Shaping a nanobody against a Leptospira protein

The target, a soluble ligand binding domain-containing protein from Leptospira (possibly one domain of it), has this sequence: MQKRIYSPEEIHVKITGPVKNPGIYTMESGATGKDLIERAGGLLPHVYVSLEENSLEQLLVDGQAIDLGKR

The starting nanobody has this sequence: QVQLQESGGGLVQPGGSLRLSCAASGRVSSSDLMSWFRQAPGKEREFVAVALSENGRTFYADSVQGRFTVSRDDAKNTVYLQMNSLKPEDTAVYYCAIAEGELTERSIDYWGQGTQVTVSS

Co-folded model of the target and the binder:
């Protein structure tokens, strides 16, 4: 169903935790958690993030804040 | 070249409020990210808030969520930080910062000179 108002082509998401470059990123609509981690330079070495890989394949939503835990 | 000047800092009692302003001179696009960082003595500079556009999304550090509000006025090339319910741990030099596209510690294009906020009983 088409919305009454427009949908953004770009989304803005925040990522914190053990990634190389935590911050706020502009992503295309349709980007996944995996795409965001790659954009942020990947997970830091020596820090394991216990996430299901299916959760990383889920689509990001505009305004989402992803907290991967302590660095 | 963009130059940033913060104002509005000062001494305030716990529970008080302050409003910071940061005027930008030079070329600033409506799509540039206008943000606030702060640095307490002996600590690293940390993210506080960002306005992605005049009517766009905002993000906040967890420590200030619900107490601080960032806004911007693109006609005046100015970003604001309304700080309510101030606590001693909010004491810091507050910096205005502009970045294009992404906001990380490595992506800041311009920094202001900072304004001191002191929260003390």
């Amino acid at each position: 169903m088409q919305k009454r108002i427009y949908s953004p082509e770009e989304i803005h998401v925040k990522i914190t935790g053990p990634v190389k470059n935590p911050g706020i990123y502009t992503m295309e609509s349709g980007a996944t958690g995996k795409d965001l981690i790659e954009r942020a330079g990947g997970l830091l070495p020596h820090v394991y993030v216990s996430l299901e890989e299916n959760s990383l394949e889920q689509l990001l939503v505009d305004g989402q804040a992803i907290d991967l835990g302590k660095r | 070249q963009v130059q940033l000047q913060e104002s509005g800092g000062g001494l305030v009692q716990p529970g008080g409020s302050l409003r910071l302003s940061c005027a930008a001179s030079g070329r600033v696009s409506s799509s540039d990210l206008m943000s606030w960082f702060r640095q307490a003595p002996g600590k690293e500079r940390e993210f506080v808030a960002v306005a992605l556009s005049e009517n766009g999304r905002t993000f906040y550090a967890d420590s200030v969520q619900g107490r601080f509000t960032v806004s911007r006025d693109d006609a005046k090339n100015t970003v604001y930080l309304q700080m309510n319910s101030l606590k001693p741990e909010d004491t810091a030099v507050y910096y205005c910062a502009i970045a294009e596209g992404e906001l990380t510690e490595r992506s800041i294009d311009y920094w202001g000179q900072g304004t001191q906020v002191t929260v003390s009983s």

Residues are numbered sequentially along each chain, not by an antibody scheme. The site centers on the target's strand residues His12 to Lys14 and Gly23 to Thr26, flanked by loop residues such as Asn21, Asp62 and Gly63 and by helical Arg39. The starting nanobody, our first lead, meets it with CDR2, CDR3 and some framework. All structures and outcomes here are computed predictions, untested by experiment.

We begin in CDR2, with threonine in place of Arg57 and leucine in place of Phe59. Arg57 lies against the target's Asp62 and Gly63, forming a salt bridge with the aspartate, while Phe59 covers the target's His12, Val13, Lys14, Ile24 and Gly63. The pair is computed to be strongly unfavorable, and no reliable binding mode emerges. Losing the charge, the broad ring or both could be responsible.

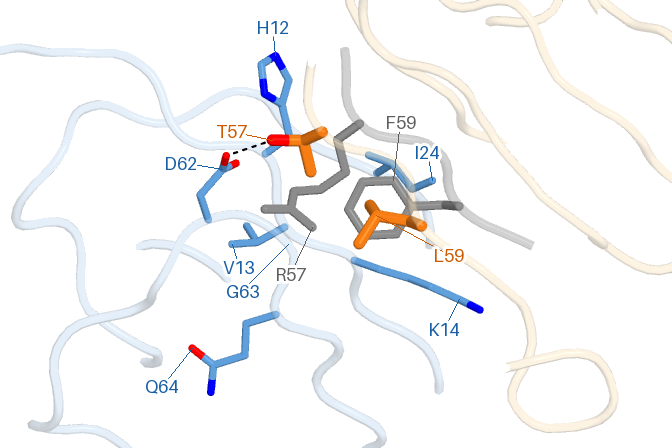
Leucine at 59 and threonine at 57 near the target's His12, Ile24 and Asp62, with old side chains gray, new ones orange and target residues blue. These views use one predicted model apiece and draw its polar contacts as dashes; some don't hold up in repeat predictions, and the text doesn't count them.

Another candidate has tyrosine in place of Arg57, the partner of the target's Asp62, and asparagine in place of CDR3's Thr104, which rests on the target's Tyr25. The computed result is very unfavorable, leaving the nanobody's placement uncertain. Tyrosine cannot form the salt bridge and asparagine lacks threonine's methyl group, so either may matter.

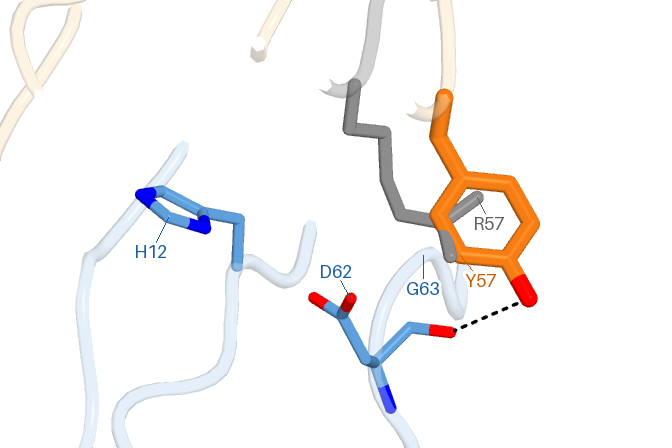
Tyrosine in place of Arg57, with the target's His12, Asp62 and Gly63.

Next come serine in place of Leu52, a CDR2 residue touching the target's His12, and tyrosine in place of Thr104, beside the target's Tyr25. This is computed to be highly unfavorable, with no dependable pose. Serine may offer the histidine too little surface, or tyrosine may be too bulky.

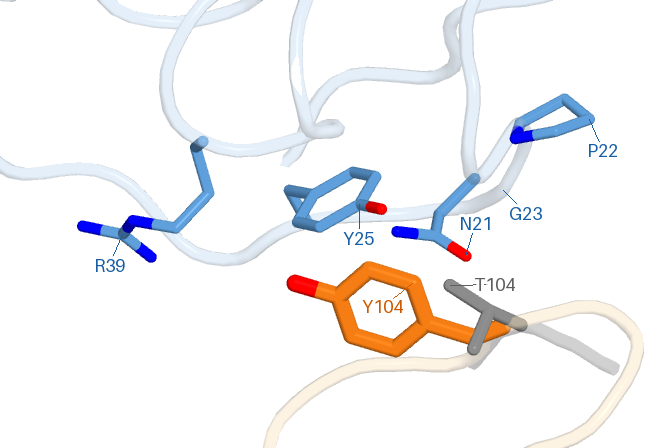
Tyrosine at 104, overlaid on the earlier pose, near the target's Asn21, Tyr25 and Arg39.

The same contacts are tested by tyrosine in place of Leu52 and glutamine in place of Thr104. Together they are computed to be unfavorable by a wide margin, and the docking is unresolved. Both side chains grow, so crowding is plausible.

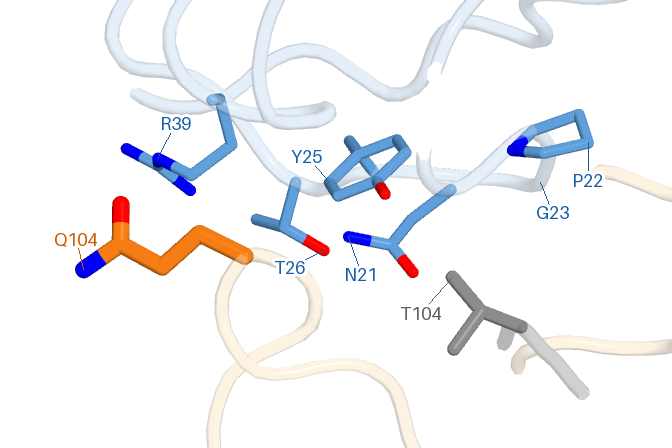
Glutamine at 104, overlaid on the earlier pose, near the target's Asn21, Tyr25 and Arg39.

Further along CDR3, Arg106 hydrogen-bonds to the target's Asn21 but sits near the like charge of the target's Lys20. Tryptophan in place of Arg106 is computed to be unfavorable, and the complex cannot be modelled with confidence. Any relief from repulsion may be outweighed by the difficulty of accommodating a large ring.

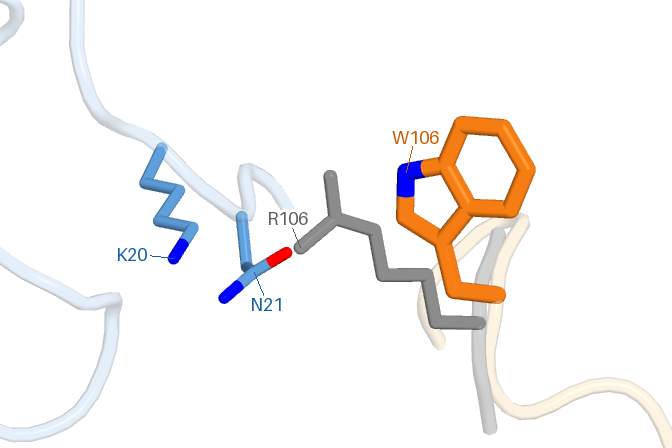
Tryptophan in place of Arg106, with the target's Lys20 and Asn21.

Now take proline in place of that same Arg106, with glycine in place of Asn55, a CDR2 residue without lasting target contact. The combination is computed to be favorable and becomes the current lead. Gly55 also makes no lasting contact, and Pro106 only grazes the target's Asn21. Proline may remove the repulsion without adding bulk, or glycine may ease a turn; their contributions cannot be separated.

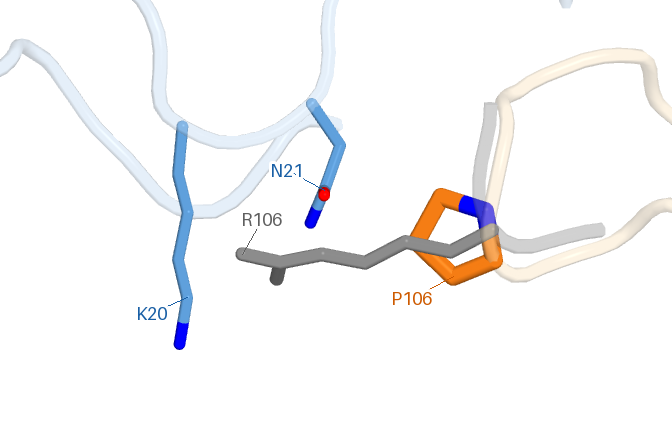
Proline in place of Arg106, with the target's Lys20 and Asn21.

On this background come isoleucine in place of Leu52, against the target's His12, and valine in place of Ile108, a CDR3 residue with no regular target partner. Computed to be favorable, both changes enter the current lead. Ile52 keeps the histidine contact, Val108 gains none, and the nanobody's Gly101 acquires a hydrogen bond between its backbone and that of the target's Thr26. Either change might let the loops settle more closely.

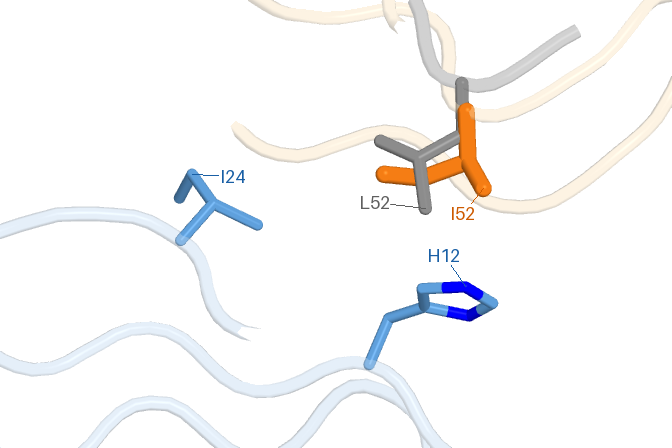
Isoleucine in place of Leu52, with the target's His12 and Ile24.

Asparagine in place of Ile52 then tests the contact with the target's His12 alone. It is computed to be sharply unfavorable, yielding no trustworthy arrangement. Since asparagine is similar in size but polar, the position probably needs a hydrophobic surface.

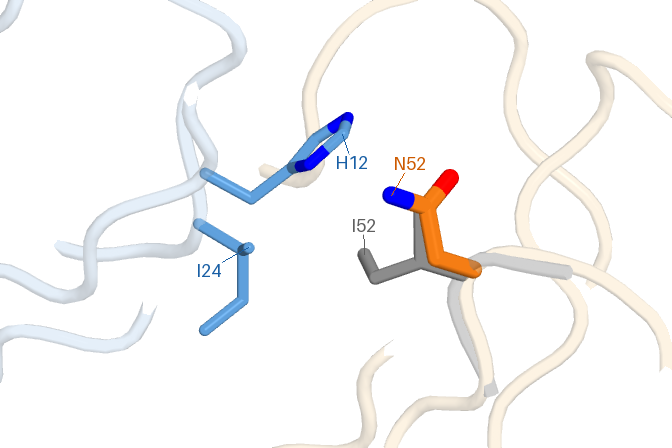
Asparagine at 52, overlaid on the earlier pose, with the target's His12 and Ile24.

Consider lysine in place of Arg57, at the salt bridge to the target's Asp62, and tyrosine in place of Phe59, over the target's His12 to Lys14. The prediction is strongly unfavorable, with no settled pose. Charge and aromaticity both survive, which suggests that arginine's particular geometry matters, or that a hydroxyl fits poorly at 59.

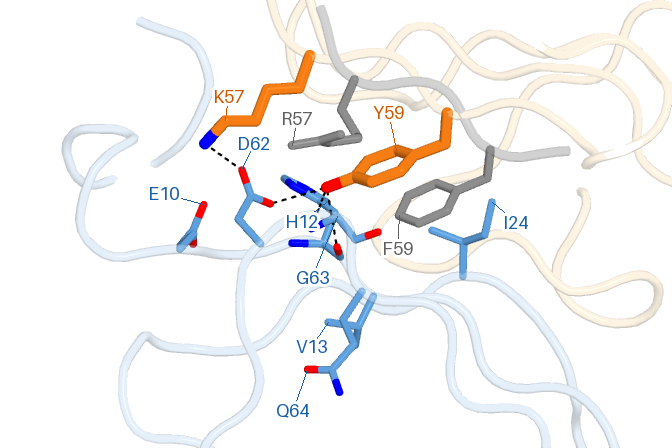
Tyrosine at 59 and lysine at 57, near the target's His12, Ile24 and Asp62.

In CDR1, Leu33 has no consistent contact with the target. Tryptophan in place of Leu33 is computed to be favorable and joins the current lead. Trp33 lies against the target's His12, Ile24 and Tyr25. Its broad indole probably fills space that leucine left open, burying surface across neighboring strands.

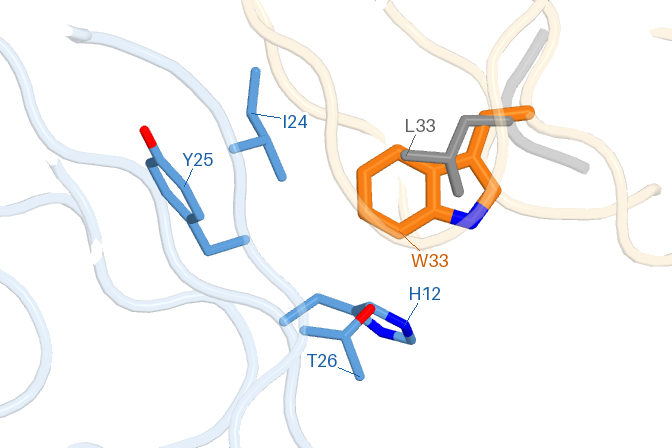
Tryptophan in place of Leu33, with the target's His12, Ile24, Tyr25 and Thr26.

The following candidate carries arginine in place of Trp33 and valine in place of Ile52, both of which touch the target's His12. The outcome is computed to be very unfavorable, and the binding mode is undetermined. Arginine would bring charge to a largely nonpolar contact, while valine might leave a gap.

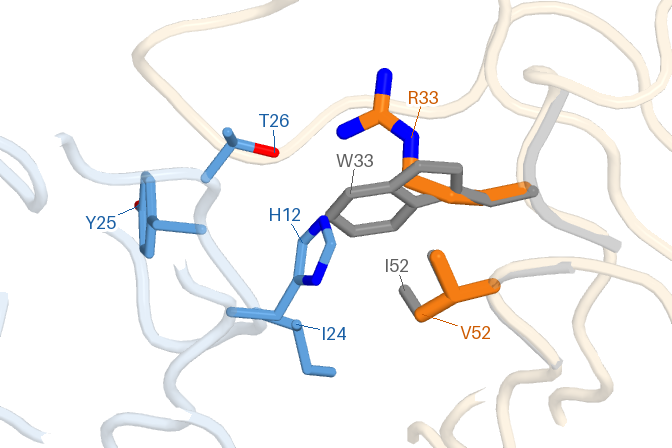
Arginine at 33 and valine at 52, overlaid on the earlier pose, near the target's His12, Ile24 and Tyr25.

Tyrosine in place of Trp33, with glycine in place of Phe59, alters the rings that share the target's His12 and Ile24. This too is computed to be heavily unfavorable, without a credible pose. Glycine removes an entire side chain, so we cannot tell whether tyrosine alone would serve at 33.

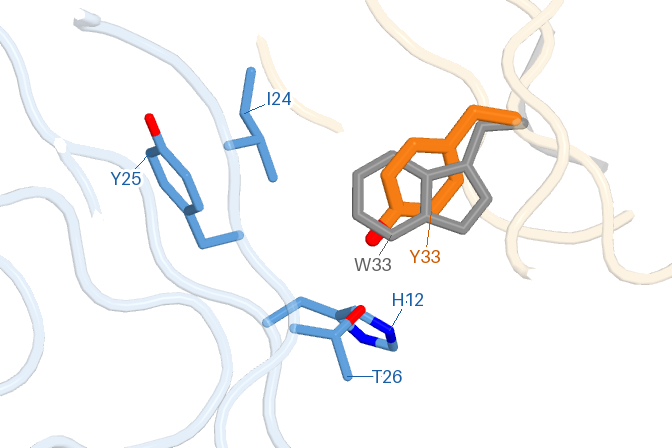
Tyrosine at 33, overlaid on the earlier pose, with the target's His12, Ile24 and Tyr25.

Lysine in place of Glu100 reverses a CDR3 charge that has no stable target partner. The change is computed to be neutral, and the current lead stays. Lys100 finds no partner either, which probably explains the indifference.

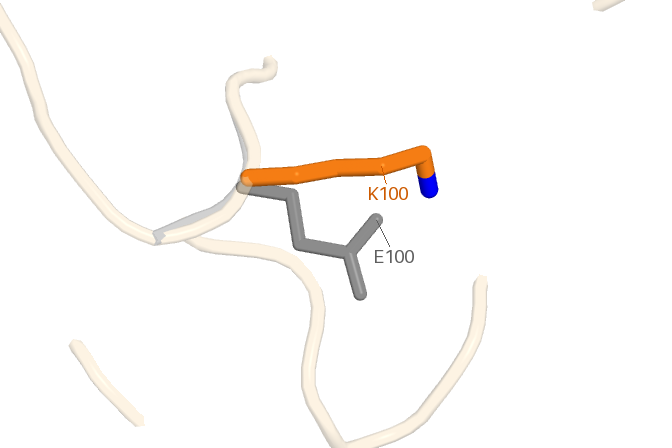
Lysine in place of Glu100, with no target residue close enough to draw.

Leucine in place of Phe59, over the target's His12 to Lys14, is now paired with lysine in place of Thr104, which touches the target's Asn21 and Tyr25 in the current lead. The pair is computed to be deeply unfavorable, and no convincing complex forms. Leucine may cover too little, or lysine may be too long for its place.

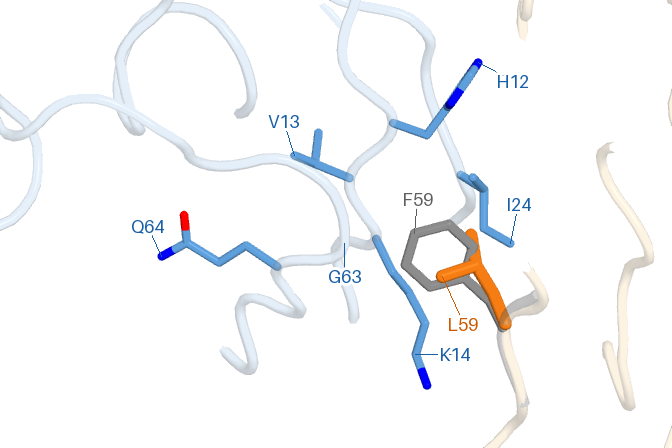
Leucine at 59, overlaid on the earlier pose, near the target's His12, Lys14 and Ile24.

With glutamine in place of Trp33, only the ring against the target's His12, Ile24 and Tyr25 is exchanged. The computed effect is large and unfavorable. Gln33 merely brushes the target's His12 and Thr26, and the nanobody's Gly101 loses its bond to the Thr26 backbone. A polar amide apparently cannot replace the ring, which may also steady CDR3.

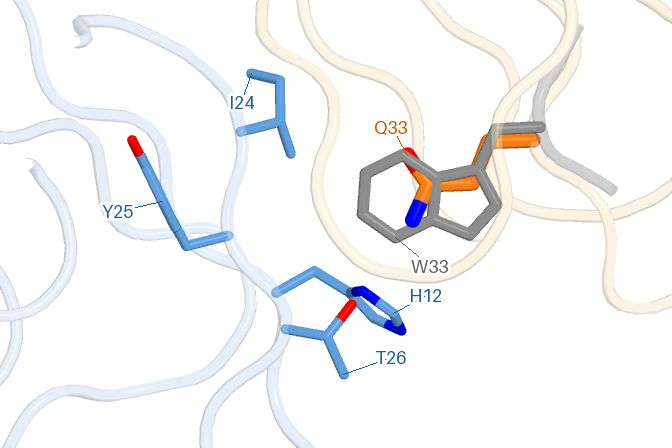
Glutamine in place of Trp33, with the target's His12, Ile24, Tyr25 and Thr26.

Leucine in place of Asp109 removes a CDR3 charge lacking any persistent target contact. It is computed to make no real difference and is not kept. Leu109 likewise engages nothing, so this position probably contributes little to the interface.

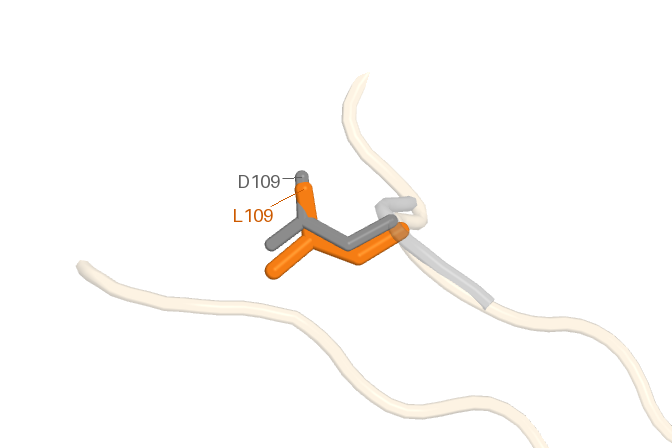
Leucine in place of Asp109, with no target residue close enough to draw.

The best design carries Trp33, Ile52, Gly55, Pro106 and Val108. It is computed to be far more favorable than the start, with a confidently predicted interface, and its sequence is: QVQLQESGGGLVQPGGSLRLSCAASGRVSSSDWMSWFRQAPGKEREFVAVAISEGGRTFYADSVQGRFTVSRDDAKNTVYLQMNSLKPEDTAVYYCAIAEGELTEPSVDYWGQGTQVTVSS

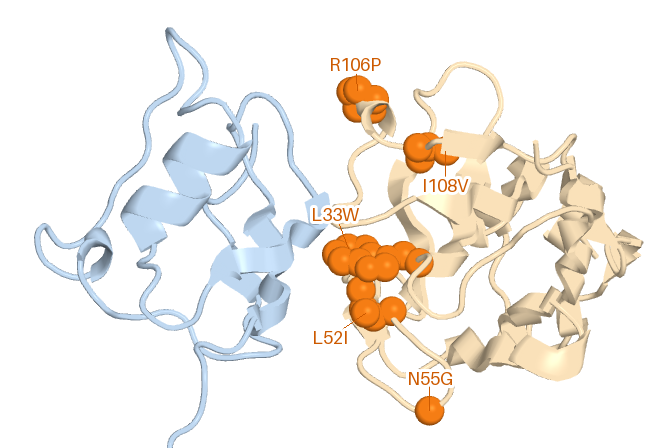
The final complex, target pale blue and nanobody pale orange, with side chains that differ from the start as orange spheres.

For this target, the predictions favor a hydrophobic cover over its His12, Ile24 and Tyr25: a large aromatic at nanobody position 33, a branched aliphatic at 52 and phenylalanine at 59, supported by Phe47, Val50 and Leu103. The nanobody's Gly101 and Leu103 pair with the backbone of the target's Thr26 and Ile24, while its compact Thr104 rests on the target's Asn21 and Tyr25. Salt bridges join the nanobody's Arg57, Glu102 and Asp62 to the target's Asp62, Arg39 and Lys14, respectively.

The predictions argue against polar side chains at 33 and 52 and a bulky ring at 106, where proline is accommodated. They also favor keeping Arg57, Phe59 and Thr104, although none was changed alone. Positions 100 and 109 tolerate the changes tried, with no predicted gain.